# A nanobody against archaeal ribosomal protein eL30

The surface covered by this nanobody lay along a strand of eL30, a protein of the archaeal large ribosomal subunit, and extended onto the neighbouring helices and loops. It offered exposed backbone, nonpolar side chains and a border of polar and acidic groups. All structures and outcomes described here are computational predictions, and none came from an assay.

Target sequence: MNREDIRKELKKILNTGKVYYGVKQARKAIDRGEAKLIIVADNCPEKEEVQNWNIPKIMFDGDGIELGALCGKPFNVSVLTIVDEGEGRLLRMVK

Starting nanobody: QVQLVESGGGSVQAGGSLRLSCAASGSTSNILTMGWFRQAPGKEREGVAALIISLGRKYYANSVKGRFTVSLDNAKNTVYLQMNSLKPEDTALYYCAASLFYLFRGLRPREYNYWGQGTQVTVSA

This is the structural model for those sequences.
């Protein structure tokens, strides 16, 4: 699995699924049992906390600015919570 | 947390072999990726090999492909780096690293949270 494959699957999830942005929303989604997969930027300040969450976790191969840009956001996105992959298959690709 | 201790470093002549070990202790059940890195004097730390434990996938830097092999002994929580056909260019301080994330290649230092102290490998011409 390469950088292009991960980005392609993320775009499918963003277009056809459901996600939350930010560490606060991730905590809430985990508490509600909604979180299926966590994507974390490689410069995420909360990496120590995130690494201990009991949810599948992938480190994105870029920083929060790059992840934000992929999500169509003009701001840094350090944590992306996937609630519904839609047509994406990212979790299966990392199993 | 996780503690990592490397061993097996030393001096060999070019063409020789060494096997590095990295023993992991502490909260090891949550480790998803192990990596080997190296740093020569005056150079940046670079990825050498990585093992995505759950998938059994292994990745190598181009400069070591075919010569180095990463492997895991689950019973001992120990990752090995078998280094064959060593070259003077392989001389460096070698580090073991661990990540609690799924990594798709695992060769970038910023992807890792836990690091060992390093073990010196010196390859003479």
């Amino acid at each position: 699995m390469n950088r292009e494959d991960i980005r392609k699957e993320l775009k499918k999830i963003l277009n056809t699924g459901k996600v939350y942005y930010g560490v606060k929303q991730a905590r809430k989604a985990i508490d509600r049992g909604e979180a299926k997969l966590i994507i974390v930027a490689d410069n995420c300040p909360e990496k120590e906390e995130v690494q201990n969450w009991n949810i599948p976790k992938i480190m994105f191969d870029g920083d929060g600015i790059e992840l934000g840009a992929l999500c169509g956001k003009p701001f840094n996105v350090s944590v992306l919570t996937i609630v519904d992959e839609g047509e994406g298959r990212l979790l299966r690709m990392v199993k | 947390q996780v503690q990592l201790v490397e061993s097996g470093g030393g001096s060999v002549q070019a063409g020789g072999s060494l096997r590095l070990s990295c023993a992991a202790s502490g909260s090891t059940s949550n480790i998803l990726t192990m990596g080997w890195f190296r740093q020569a004097p005056g150079k940046e730390r670079e990825g050498v090999a990585a093992l995505i434990i759950s998938l059994g996938r292994k990745y190598y830097a181009n400069s070591v492909k075919g010569r180095f092999t990463v492997s895991l002994d689950n019973a001992k929580n120990t990752v090995y780096l078998q280094m064959n056909s060593l070259k003077p260019e392989d001389t460096a301080l070698y580090y073991c690293a661990a990540s609690l994330f799924y990594l798709f290649r695992g060769l970038r230092p910023r992807e890792y949270n836990y690091w060992g102290q390093g073990t010196q490998v010196t390859v003479s011409a």

Residues are numbered sequentially along each chain, without an antibody numbering scheme. In the starting model, the binder's CDR3 loop lay against the target's K57–M59 strand, reaching target Q51 on a helix and target D42 and D61 in loops. A script chose the substitutions, all in the binder. Each mutant was made from, and compared with, the incumbent, meaning the best design up to that point.

## I53T

I53T moved predicted binding essentially nowhere. Neither isoleucine nor the smaller, more polar threonine made steady contact with the target from this CDR2 position, which probably explains the tolerance. Elsewhere, binder F104 gained a contact with target M1, to no evident benefit. The starting design remained the incumbent.

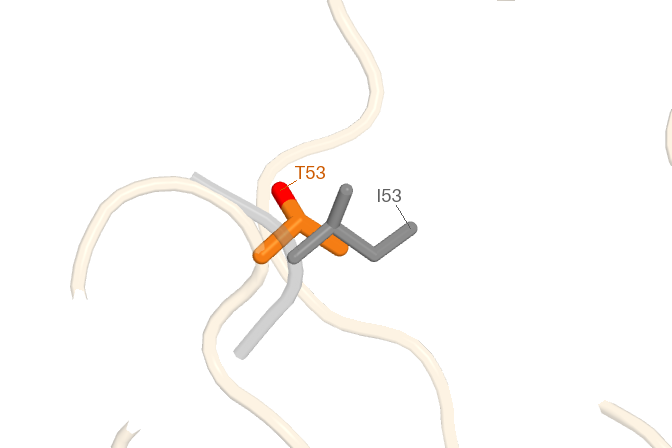
The I53T site, with the old side chain in gray and the new in orange; target residues, blue in these close-ups, are too distant to be drawn here. In every panel, a dashed line is a polar contact in that particular model; some don't hold up in repeat predictions, and the text doesn't count them.

## R110W

R110W yielded a binder predicted to grip the target less firmly than the incumbent. In CDR3, R110 had rested against target D42, formed a salt bridge with it and made a backbone hydrogen bond to target K47. The mutant could not be placed with confidence, so its contacts were unknown. Tryptophan is bulky and uncharged, and the loss of a partner for the aspartate is a plausible cause. Arginine stayed.

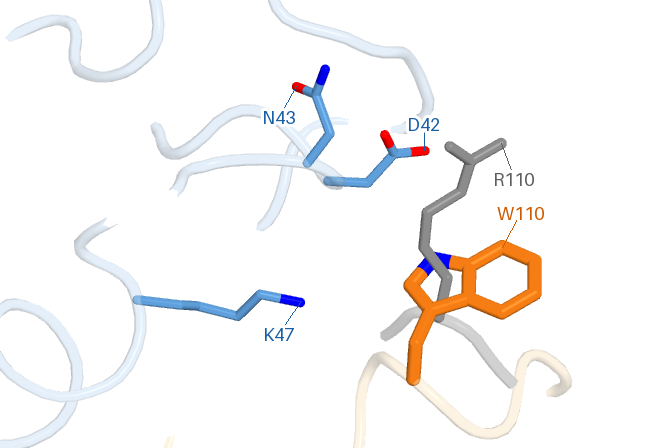
R110W with target D42, N43 and K47.

## Y114P

Y114P left predicted binding about the same. Near the end of CDR3, Y114 had packed against target Q51 and hydrogen-bonded to it. Proline made no steady contact, and binder N113 also lost its packing against Q51. These contacts were apparently dispensable, perhaps because an exposed hydrogen bond gains little over one made with water. The substitution was not carried forward.

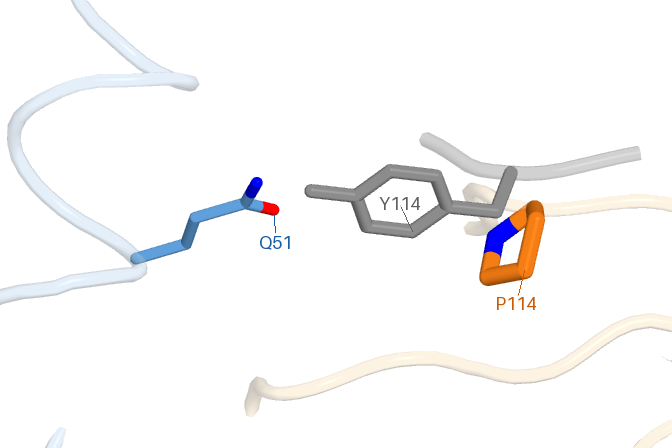
Y114P with target Q51.

## L100I+L103Y

L100I+L103Y pushed predicted binding sharply downward. Both leucines belonged to CDR3, with L100 lying against target Q51 and L103 against target M59. No reliable pose emerged for the mutant. Isoleucine branches closer to the backbone than leucine, and tyrosine adds a large ring with a polar tip, so either could have disturbed the fit. Their effects could not be separated, and both were discarded.

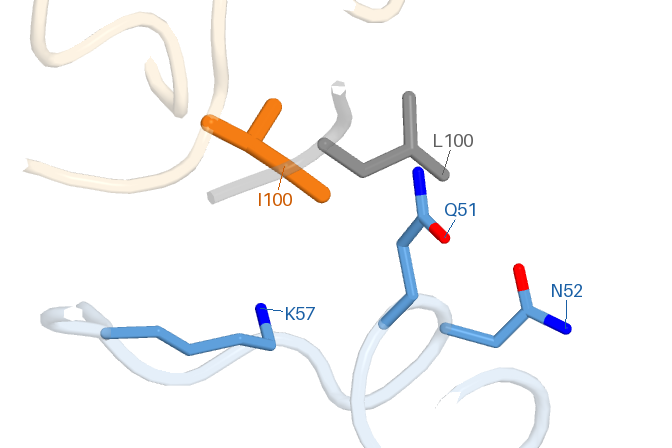
The L100I substitution with target Q51, N52 and K57.

## F104Y

F104Y gave a binder with a weaker predicted hold than the incumbent. The CDR3 phenylalanine had packed against target I6 and D61, whereas the tyrosine mutant had no dependable placement. The only chemical difference was a hydroxyl group, which suggests that the site lacked either room or a hydrogen-bonding partner for it. Phenylalanine was retained.

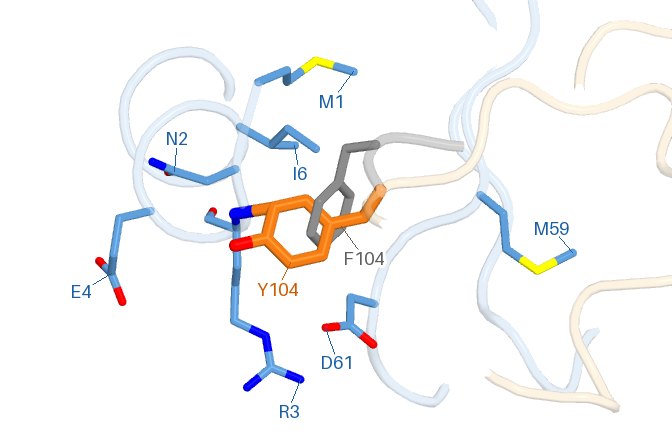
F104Y with nearby target residues, including M1, I6, M59 and D61.

## L100P+Y102D

The pair L100P+Y102D severely hurt predicted binding. Binder L100 had touched target Q51. Y102, in the same loop, had made backbone-to-backbone hydrogen bonds with target K57 and M59 while its side chain packed against target I58 and V94.

The mutant's position on the target was uncertain. Proline restricts the backbone and aspartate brings charge to a nonpolar patch, but this mutant alone could not show which mattered. Neither was kept.

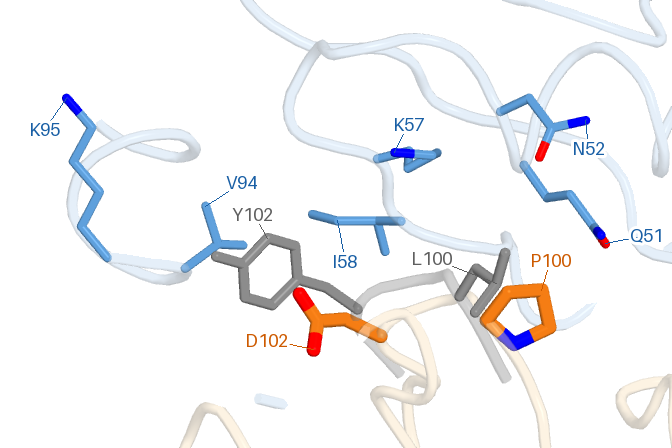
L100P+Y102D with nearby target residues, including Q51, K57, I58 and V94.

## L55Y

L55Y shifted predicted binding in neither direction. In the incumbent, this CDR2 leucine had no steady target contact. Tyrosine reached target M1 and M93 and hydrogen-bonded to the M93 backbone. The new contacts did not account for the unchanged outcome, a reminder that a larger interface need not be a better one. Leucine stayed.

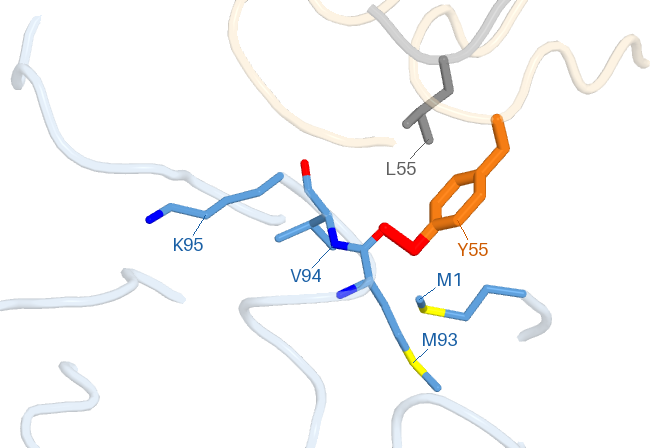
L55Y with target M1, M93, V94 and K95.

## L100H

L100H produced a binder expected to hold the target less firmly than the incumbent. Leucine's packing against target Q51 gave way to a complex too uncertain to interpret. The rigid imidazole ring may have fitted poorly beside the target helix, although no modelled contact confirmed this. The incumbent was unchanged.

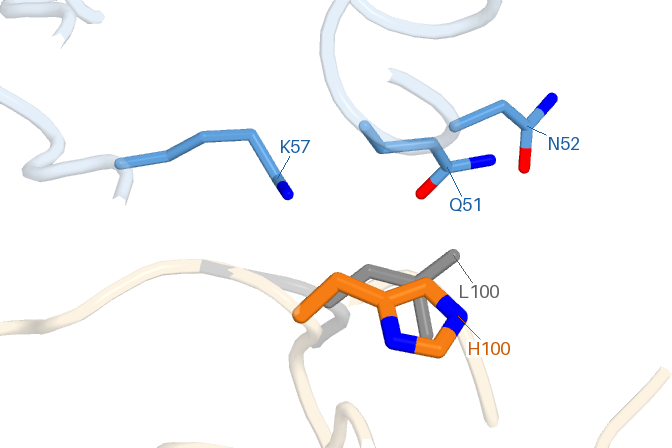
L100H with target Q51, N52 and K57.

## Y102D

On its own, Y102D did heavy damage to predicted binding. It was thus sufficient for a loss like that of L100P+Y102D, leaving the proline's effect unresolved. Again there was no trustworthy pose. Tyrosine had covered target I58 and V94, and a short, charged side chain would cover them poorly and be costly to remove from water. That mismatch may also have unsettled the backbone pairing with target K57 and M59. Aspartate was rejected.

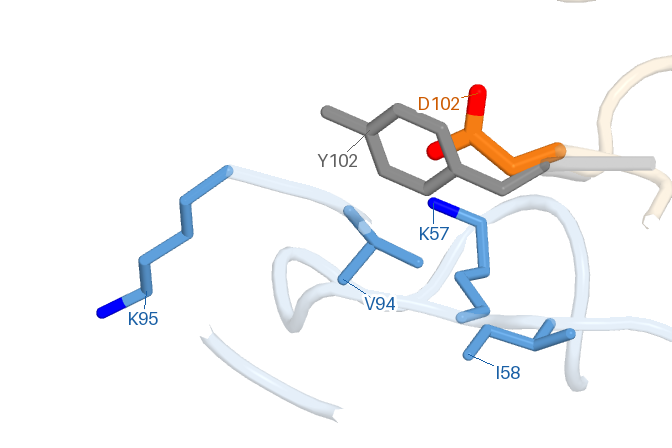
Y102D with target K57, I58, V94 and K95.

## Y102M

Y102M pushed predicted binding upward. Methionine preserved the backbone hydrogen bonds to target K57 and M59 and the packing against target I58 and V94, and it also reached target P56. Taken with the aspartate result, this suggested that the site favored a nonpolar side chain but needed no aromatic ring. A flexible chain may simply have followed the surface better.

The interface also shifted elsewhere. Binder R57 and F104 gained packing against target M1, and binder Y59 hydrogen-bonded to the M1 backbone. Binder R110 lost its packing against target D42 and its backbone bond to target K47, while binder N113 stopped packing against target Q51. The gain may therefore not have been purely local. This mutant became the incumbent.

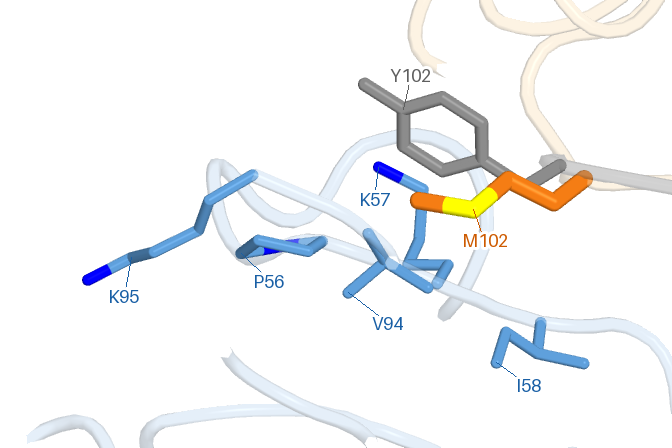
Y102M with target P56, K57, I58, V94 and K95.

## F101M+F104L

F101M+F104L yielded a binder with a looser predicted grip than the new incumbent. In CDR3, F101 had nestled among target V40, K47, V50, Q51, K57 and M59, and methionine kept these contacts except for V50. At binder position 104, leucine still met target I6 and I58 but no longer reached M1. The hydrogen bond from binder Y59 to the target M1 backbone also disappeared.

Both substitutions traded a broad ring for a smaller aliphatic group, so poorer packing at either site could have been responsible. Neither was adopted.

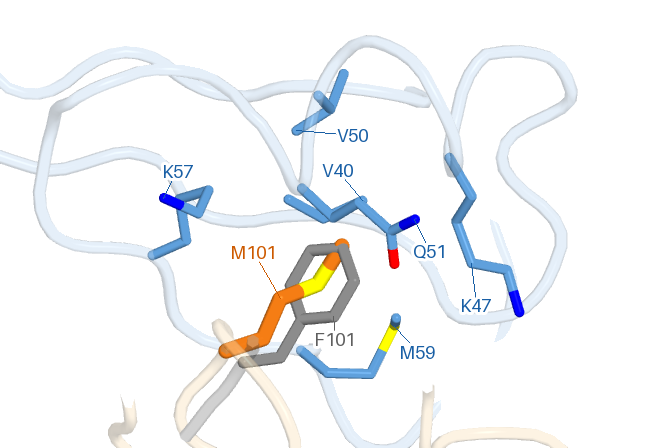
The F101M substitution with target V40, K47, V50, Q51, K57 and M59.

## F101M

Taken alone, F101M also hurt predicted binding. Methionine touched target V40, K47, Q51 and M59 but missed V50 and K57, and binder Y59 again lost its bond to target M1. The phenyl ring probably filled this broad site better than a slender chain could. Because this substitution was enough to cause a loss, the preceding mutant said little about F104L. F101 was retained.

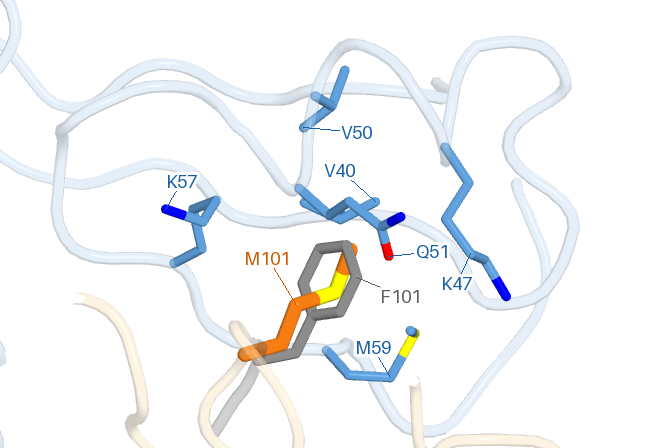
F101M alone, with target V40, K47, V50, Q51, K57 and M59.

## L103K

L103K drove predicted binding far downward. Leucine had packed against target M59, and the lysine mutant could not be reliably positioned. A charged group probably made a poor partner for the methionine's nonpolar side chain. L103Y had also appeared in a much poorer mutant, consistent with a preference for a compact nonpolar residue, though it was never tested alone. Leucine stayed.

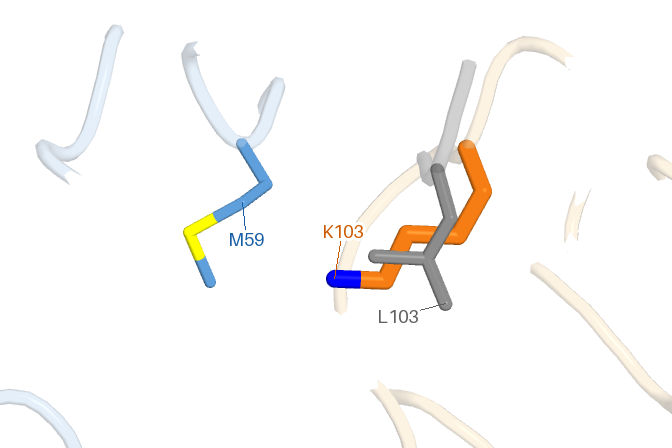
L103K with target M59.

## N113Y

N113Y gave a binder predicted to hold about as firmly as the incumbent. The CDR3 asparagine had by now formed a hydrogen bond to target Q51, whereas tyrosine only grazed target K47 and Q51. Binder Y59 lost its bond to target M1, and binder F101 its contact with target K47. As with Y114P, this end of the loop seemed to contribute little. The substitution was not kept.

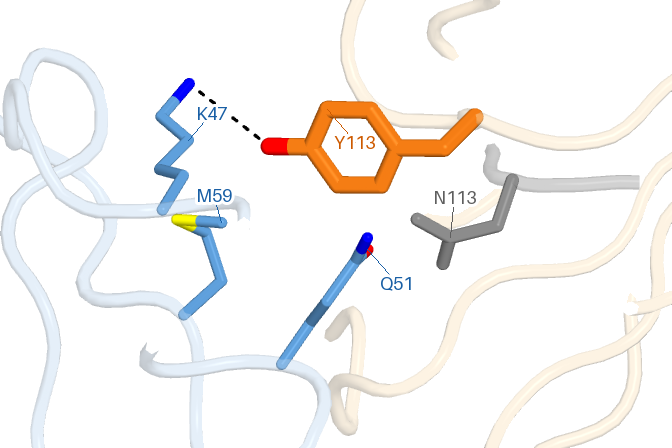
N113Y with target K47, Q51 and M59.

## L100N+N113A

Together, L100N and N113A helped predicted binding. Asparagine at position 100 still packed against target Q51, as leucine had, and added a hydrogen bond to its backbone. Alanine at position 113 gave up the hydrogen bond to Q51 and only brushed that residue.

A small amide may have met the helix backbone in a way unavailable to leucine, isoleucine, proline or the bulkier histidine. Neither substitution was tested alone, however, so the credit belonged to the pair. Both passed into the new incumbent.

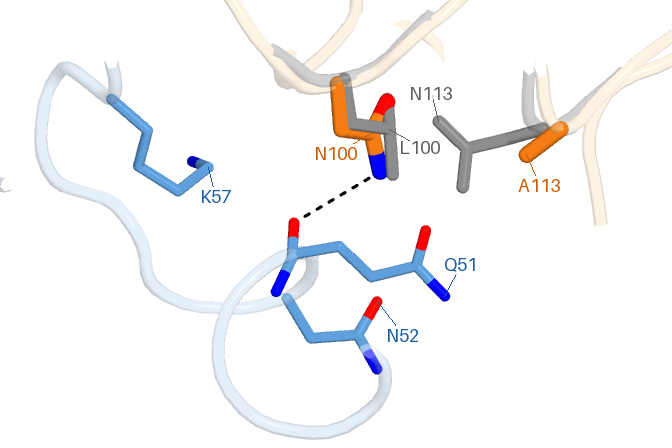
L100N+N113A with target Q51, N52 and K57.

## L55T

L55T sent predicted binding downward. In this incumbent, unlike the starting design, L55 of CDR2 packed against target M93 and V94. Threonine made only glancing contact with M93.

Elsewhere, binder M102 gained contact with target M93, and binder F104 exchanged target I58 for F60 and D61. Binder R57 lost a hydrogen bond to the target M1 backbone, and binder R105 its packing against target D61. Since tyrosine had been tolerated earlier, threonine was plausibly too short and polar to cover this patch. Leucine was retained.

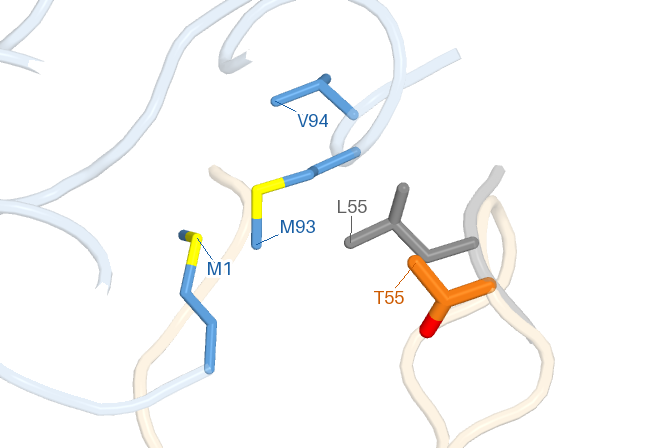
L55T with target M1, M93 and V94.

## E111D

E111D yielded a binder predicted to grip the target more firmly than the incumbent. The CDR3 glutamate had sat near the like charge of target D42. Aspartate remained near it but also packed against target M59, a contact that glutamate had made in the starting design and since lost. The shorter side chain may have fitted more neatly, although the contacts gave no sign that the repulsion was relieved. This mutant became the incumbent.

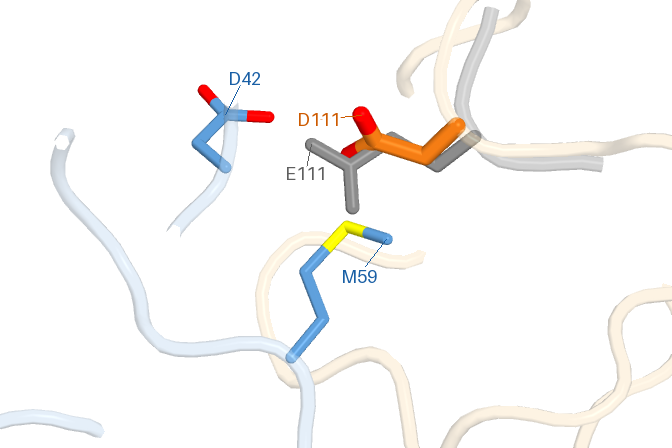
E111D with target D42 and M59.

## R108K+Y114F

R108K+Y114F greatly weakened predicted binding. In CDR3, R108 had formed a salt bridge with target D42, whereas lysine merely skimmed target D61. Position 114 had only marginal contact with target Q51, whether tyrosine or phenylalanine. Binder R105 also lost its salt bridges to target D42 and D61 and its packing against D61.

Lysine keeps the charge but lacks arginine's broad hydrogen-bonding group, so disruption of this network was the likelier explanation. Neither substitution was isolated, and neither was kept.

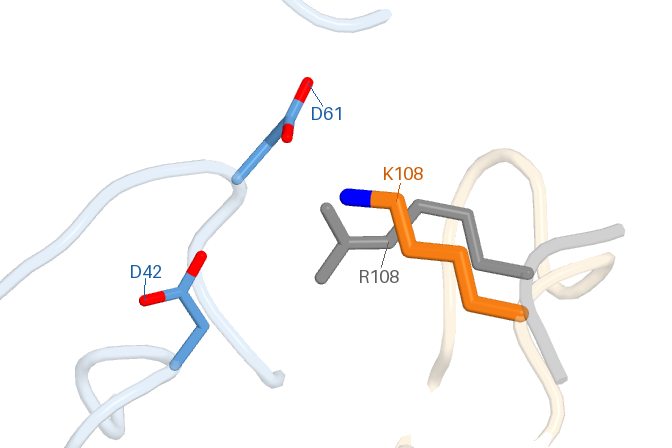
The R108K substitution with target D42 and D61.

## What the target wants from a binder

The best design carried L100N+Y102M+E111D+N113A. Its predicted binding was far better than that of the starting nanobody, and its interface was modelled with confidence.

Final nanobody: QVQLVESGGGSVQAGGSLRLSCAASGSTSNILTMGWFRQAPGKEREGVAALIISLGRKYYANSVKGRFTVSLDNAKNTVYLQMNSLKPEDTALYYCAASNFMLFRGLRPRDYAYWGQGTQVTVSA

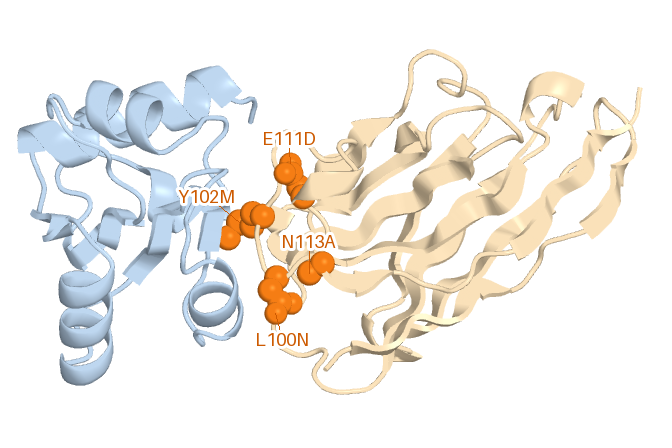
The final complex, with the target in pale blue, the binder in pale orange and the side chains that differ from the start as orange spheres.

The predictions favored a nonpolar CDR3 core, paired through the backbone of binder position 102 with target K57 and M59. They preferred phenylalanine at 101 against the site around target V40 and V50, and methionine at 102 over target P56, I58 and V94. Leucine at 103 suited target M59, and phenylalanine at 104 suited target M1, I6 and I58.

Around that core, the models favored asparagine at binder position 100 beside target Q51, in combination with alanine at 113, and a sizeable, largely nonpolar residue at 55 near target V94. Binder R105 and R108 supplied positive charge to the acidic patch of target D42 and D61, while aspartate was preferred to glutamate at 111. Binder positions 53, 113 and 114 appeared comparatively tolerant.

The predictions argued against charge at binder positions 102 and 103, methionine at 101, an added hydroxyl at 104, histidine at 100, threonine at 55 and tryptophan at 110. With less certainty, they also discouraged exchanging the arginine at 108 for lysine.